# A nanobody against the GntR-family regulator YhcF

Target, the DNA-binding transcriptional regulator YhcF from Actinomycetota: MRWTVDHSSRETLPLQIVACVRRGVASGELAVGERLPPAAELAEALSVDRNTVLAAYRRLRDDGVLEFRRGRGARVASSVTEPSPVTEAATTLVAVARRHGLGRQDLIRLIERLT

Starting nanobody: QVQLQESGGGLVMTGGSLRLSCAVSGRTSSIASVAWFRQAPGKEREFVSGMLWRYGLTYSADSVKDRFTISRDKTKNTVYLQMNSLKPEDTAVYYCAALRRKRSGSDQSASSYDYWGQGTQVTVSS

Predicted starting complex, target first:
């Protein structure tokens, strides 16, 4: 899983980390129950403050994406549905469609035509 | 305890591509991160790209994040650096380094790394 943090971006570093985790969960690169790195370890890797990572992890917990286990760190919440092969294919389709300027209605029409 | 051997360096024209390899051997269970650093003549070693070993998470310096990709072949314990759109400013000796678990400091700081390869020269000509 590729991690992208841009210190010159208008988006705050915690929000950029939140977005990375959400993309990983949506794409299936982060499975239900999968452990994330300890906040200190990720902070050192990304060269950001530990509190920046902690803020992102807490926001993801509050949003129901992560759950914390005492002494075991953060993991993808069990309430998150694991991606099916169908969901993985759909995520790829959406990414390709965005690169080619196709919107929601274009994708709905396409799926209606193919089914 | 951990041995690192770089390969794949050489001479390439501006705009070209190279793929560096780092063979990682020895006691690999203790590795927290593997990273590429580079050192141009007269400059300090600088971080290029790294990977959290256990988690497979990758991160790169802003200056190369759109052109360089770090990856790993788990079956061979080999880490790669794919370098695209090379520029003369990328000319340097490229080093592979490994960081042990249970340390302090930044994974992007050369002083944090315990094990180093011998380096491989990359030269980008105009």

In the starting model, the nanobody's CDR2 lay across a largely hydrophobic patch formed by target W3, L36, P37, P38, L42 and A45. CDR3 met the end of a helix at target E44 and A45, and the framework reached target R2 and D6. Numbering is sequential along each chain and follows no antibody scheme.

All structures and outcomes here were computed, and none was measured in an experiment. Each step made one replacement in the parent, the best nanobody so far, and was judged against it.

## CDR2 and the CDR3 rim

S112→R, in CDR3, was predicted to diminish binding sharply. The serine had no stable contact with the target, yet the arginine variant could not be placed with confidence. The contacts did not explain the loss.

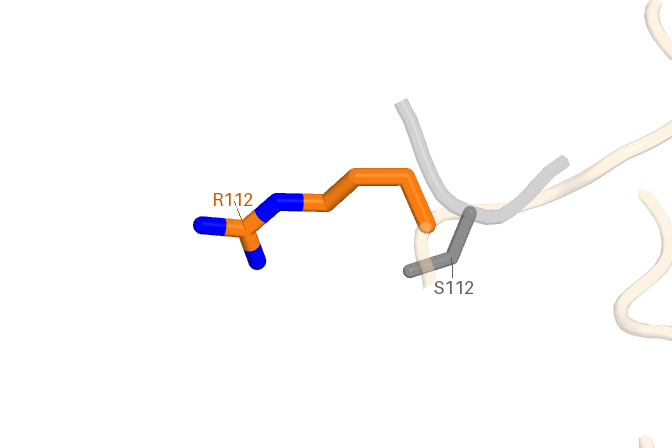
S112→R, with the old side chain gray and the new one orange; target residues, blue in close-ups, are too distant to appear here. Each close-up shows one of several predicted models, with close polar atoms joined by dashes; the text goes by what most predictions agree on, which may be fewer bonds.

Y59→S, in CDR2, was expected to hurt badly. The tyrosine had rested against target A45, and the variant had no reliable binding geometry. Serine was probably too small to cover that nonpolar spot.

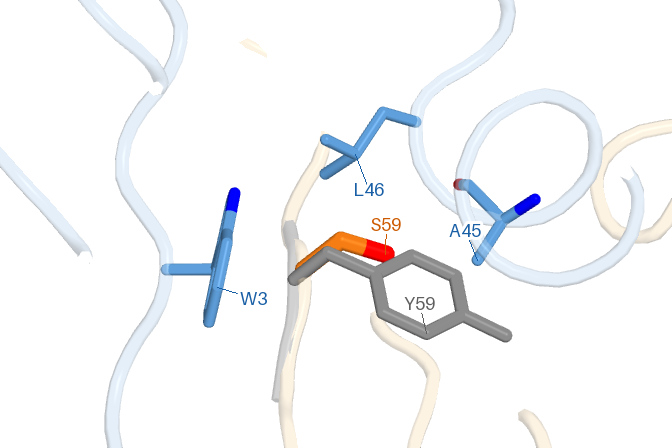
Y59→S overlaid on the parent's pose, with target W3, A45 and L46.

G105→R was predicted to be strongly deleterious. This CDR3 glycine had only grazed target E44. Although arginine might seem a good partner for that acid, no convincing complex emerged, perhaps because the loop needed glycine's small size or flexibility.

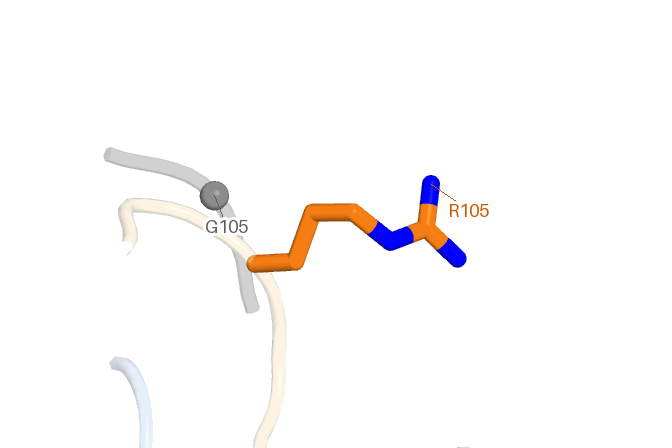
G105→R, with no target residue near enough to draw.

L57→M was predicted to diminish binding. The leucine, in CDR2, had nestled among target W3, P37 and L42, whereas the variant's placement was uncertain. Methionine is also hydrophobic but is unbranched and more flexible, so shape may have mattered here.

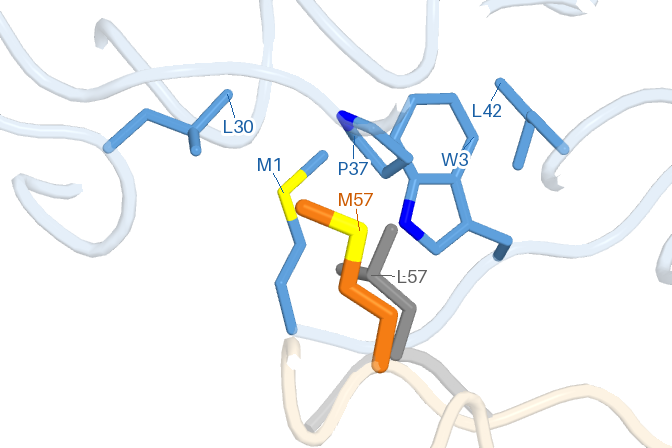
L57→M among target M1, W3, L30, P37 and L42.

## Around the target helix at E44 and A45

G105→S was expected to hurt severely. Glycine's only contact had been a glancing one with target E44, but even this small side chain left the complex poorly defined. Taken with the arginine result, this suggested that CDR3 relied on a backbone conformation that glycine adopts most easily.

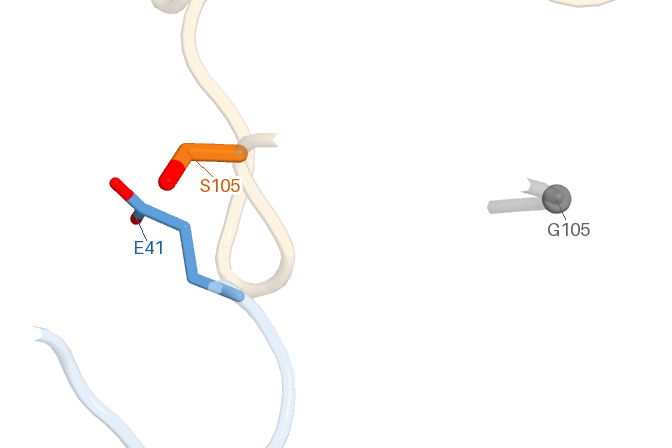
G105→S overlaid on the parent's pose, near target E41.

D107→I, in CDR3, was predicted to be deleterious. The aspartate had lain against target E44 and A45 and shared a backbone hydrogen bond with E44, despite their like charges. Isoleucine removed the repulsion but gave no dependable pose, possibly because its branching next to the backbone suited the loop poorly.

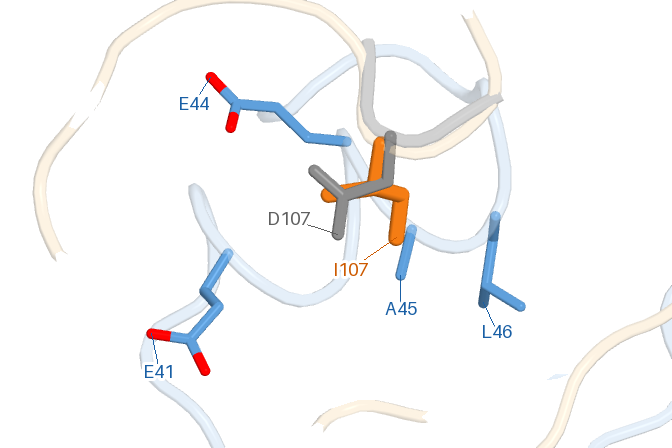
D107→I overlaid on the parent's pose, with target E41, E44, A45 and L46.

At the next position, Q108→K was predicted to diminish binding greatly. The glutamine had hydrogen-bonded to the backbone of target A45, and the lysine variant found no clear docking position. A charged amine was evidently a poor substitute for the neutral amide.

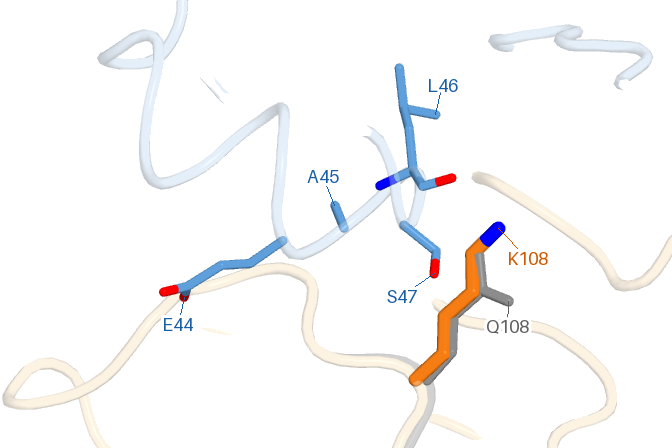
Q108→K overlaid on the parent's pose, with target E44, A45, L46 and S47.

L52→V was expected to hurt a great deal. This CDR2 leucine had spanned target P37 and A45. Valine, one carbon shorter, probably could not reach both, and the variant's pose was uncertain.

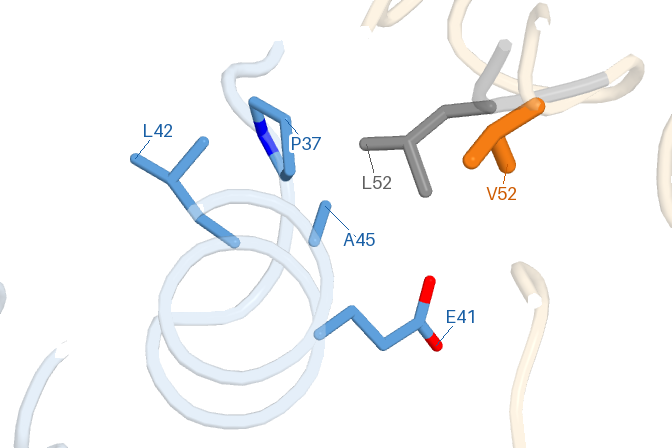
L52→V facing target P37, E41, L42 and A45.

Q108→N was predicted to be highly deleterious. Asparagine kept the amide that had bonded to the backbone of target A45, but on a shorter arm, and no reliable complex formed in the model. Since lysine had also fared poorly, the position seemed to need both glutamine's chemistry and its reach.

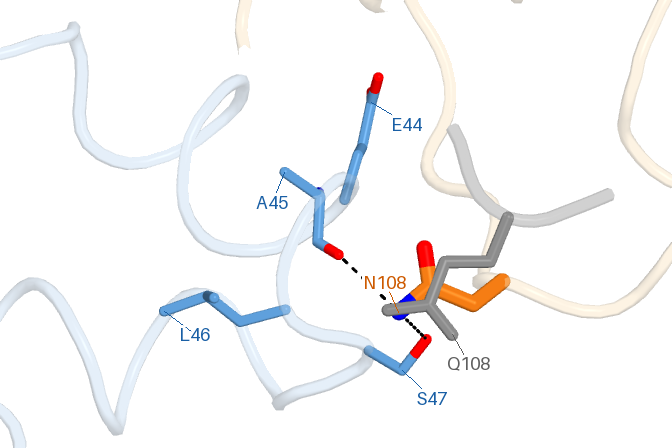
Q108→N beside target E44, A45, L46 and S47.

R103→N, in CDR3, was predicted to diminish binding markedly. The arginine had only brushed target E44, yet the variant could not be positioned reliably. So slight a contact explained little, though longer-range attraction to the acidic helix or support for the loop may have been lost.

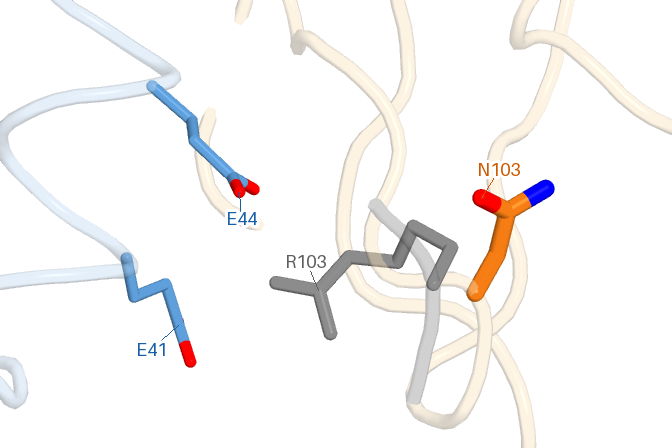
R103→N overlaid on the parent's pose, with target E41 and E44.

## CDR2 over target W3 and P37

L57→D was expected to hurt severely. Leucine's contacts with target W3, P37 and L42 gave way to an ill-defined complex. Burying a carboxylate among these residues would likely cost it its water without providing a countercharge.

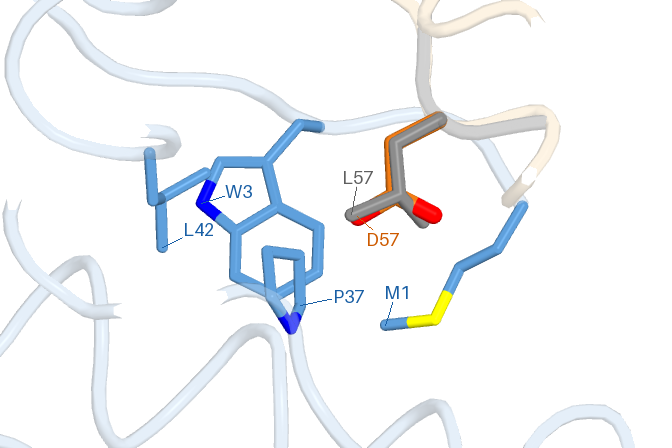
L57→D overlaid on the parent's pose, with target M1, W3, P37 and L42.

Y55→R was predicted to be strongly deleterious. The tyrosine had lain along target L36, P37 and P38, and the variant had no trustworthy pose. Aromatic rings stack well on proline, a fit that a flexible, charged arginine probably could not reproduce.

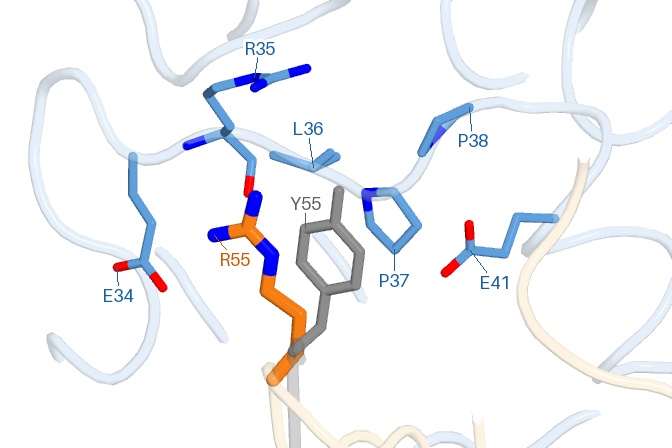
Y55→R overlaid on the parent's pose, with target E34 to P38 and E41.

L57→H was predicted to boost binding, and the variant became the parent. Histidine kept the contacts with target W3 and P37, exchanged target L42 for M1, and added a hydrogen bond to W3. A flat ring that could both pack and hydrogen-bond may explain its advantage over leucine, methionine and aspartate. Elsewhere, nanobody D107 drew away from target E44, losing its packing and backbone hydrogen bond there along with the close approach of like charges.

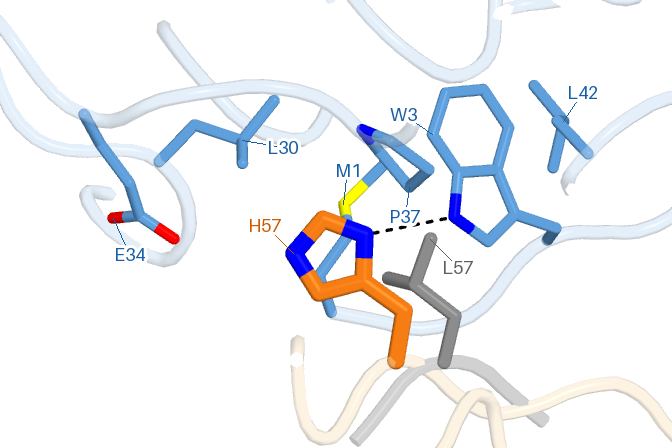
L57→H among target M1, W3, L30, E34, P37 and L42.

## CDR1 and CDR3 at the acidic helix face

A32→F, in CDR1, was expected to hurt badly relative to the new parent. The alanine had made no lasting target contact, and the variant could not be docked with confidence. The ring may have crowded neighbouring loops, but the contacts offered no explanation.

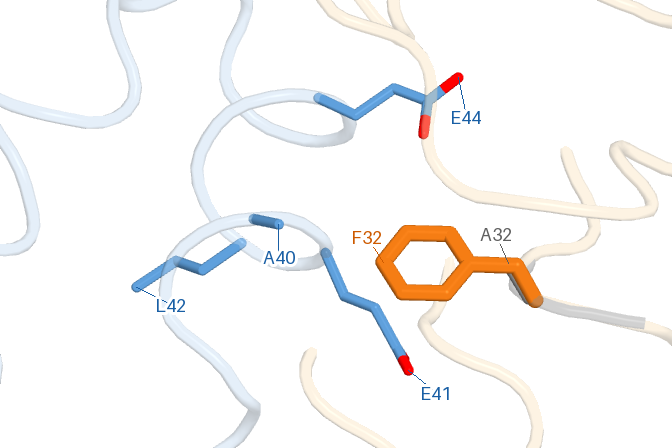
A32→F overlaid on the parent's pose, with target A40, E41, L42 and E44.

R103→Y was predicted to diminish binding steeply. The arginine still made only marginal contact with target E44, and tyrosine left the pose unresolved. Neither a small amide nor a large ring had substituted for it, hinting that charge or a role in shaping CDR3 mattered more than bulk.

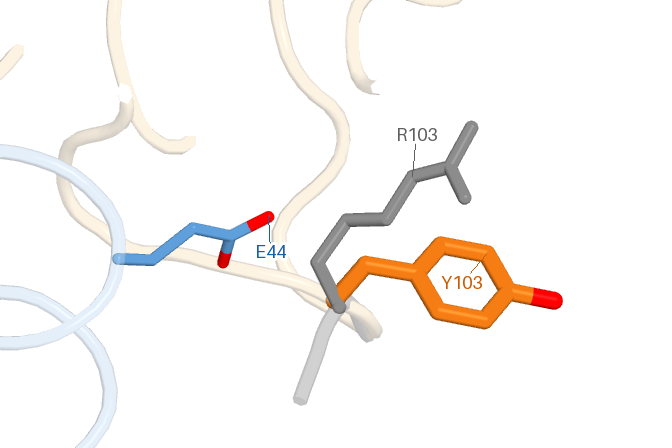
R103→Y overlaid on the parent's pose, near target E44.

D107→L was predicted to be beneficial and was carried forward alongside H57. In the parent, the aspartate only skimmed target E44 and S47. Leucine settled against target E44 and A45 and restored the backbone hydrogen bond to E44. Nanobody L52 and K102 also gained contact with target E41, the lysine forming a salt bridge.

Removing a negative charge plausibly let CDR3 approach the acidic helix. That could not be the whole story, because isoleucine had also removed it and was predicted to hurt. Leucine branches farther from the backbone, but it was also tried with H57 present, so the effects of shape and parent could not be separated.

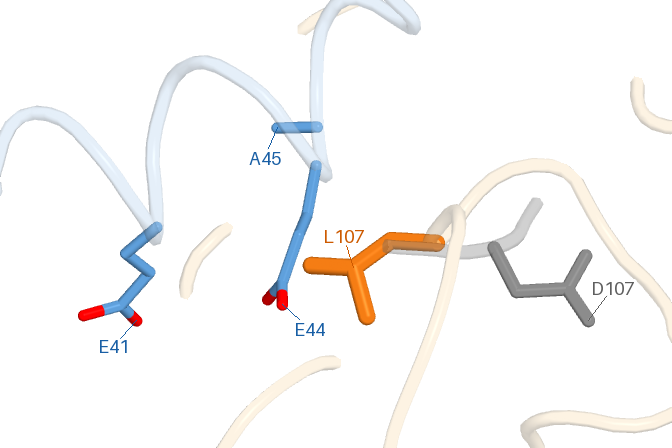
D107→L with the parent overlaid on the new pose, beside target E41, E44 and A45.

A32→F, repeated with H57 and L107 in place, was predicted to be neutral and was not kept. The alanine now just reached target E41. Phenylalanine packed against that residue while nanobody L52 lost its contact with it, an exchange that may have cancelled out. The same replacement had been very costly before L107, showing how much an outcome could depend on the parent.

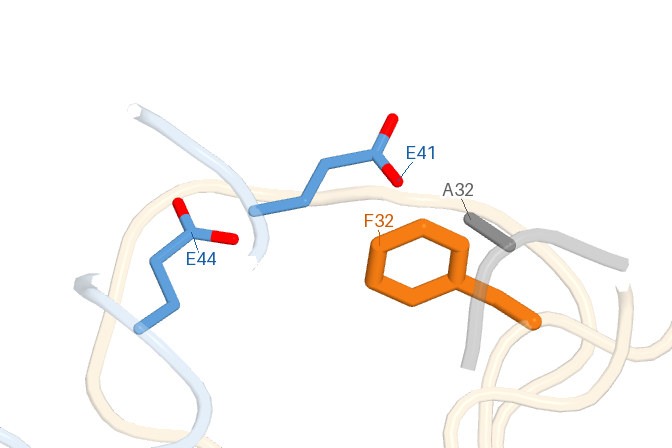
A32→F beside target E41 and E44.

## The whole interface

The best design carried L57→H + D107→L: QVQLQESGGGLVMTGGSLRLSCAVSGRTSSIASVAWFRQAPGKEREFVSGMLWRYGHTYSADSVKDRFTISRDKTKNTVYLQMNSLKPEDTAVYYCAALRRKRSGSLQSASSYDYWGQGTQVTVSS

It was predicted to bind far better than the starting nanobody, with moderate confidence in the modelled interface. The initial framework contacts, from K65 to target D6 and from T69 to target R2, were no longer evident.

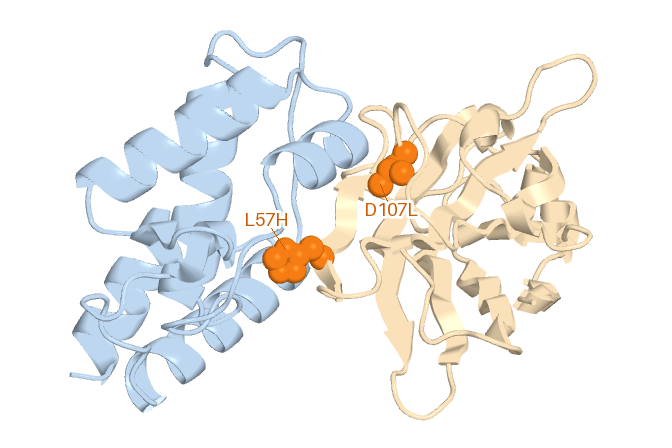
The final complex, with the target pale blue, the nanobody pale orange and the replaced side chains, H57 and L107, as orange spheres.

Over the target's hydrophobic patch, the predictions favored rings and a well-fitted aliphatic side chain in CDR2: Y55 on target P37 and P38, Y59 on target A45, and leucine at 52 spanning target P37 and A45. At nanobody position 57 they preferred histidine, which both packed against and hydrogen-bonded to target W3. Beside it, nanobody T58, which was never varied, paired its backbone with target M1 and W3.

At the acidic helix, they favored leucine over aspartate at nanobody position 107, accompanied by a salt bridge from K102 to target E41, and glutamine at 108 to reach the backbone of target A45. Nanobody G105 and R103 were best retained despite their slight contacts.

The predictions argued against shortening nanobody residues 52, 59 or 108 and against placing charge on the hydrophobic patch. They also gave no support to adding positive charge simply because the helix is acidic, as new basic residues at nanobody positions 105, 108 and 112 were all expected to hurt badly.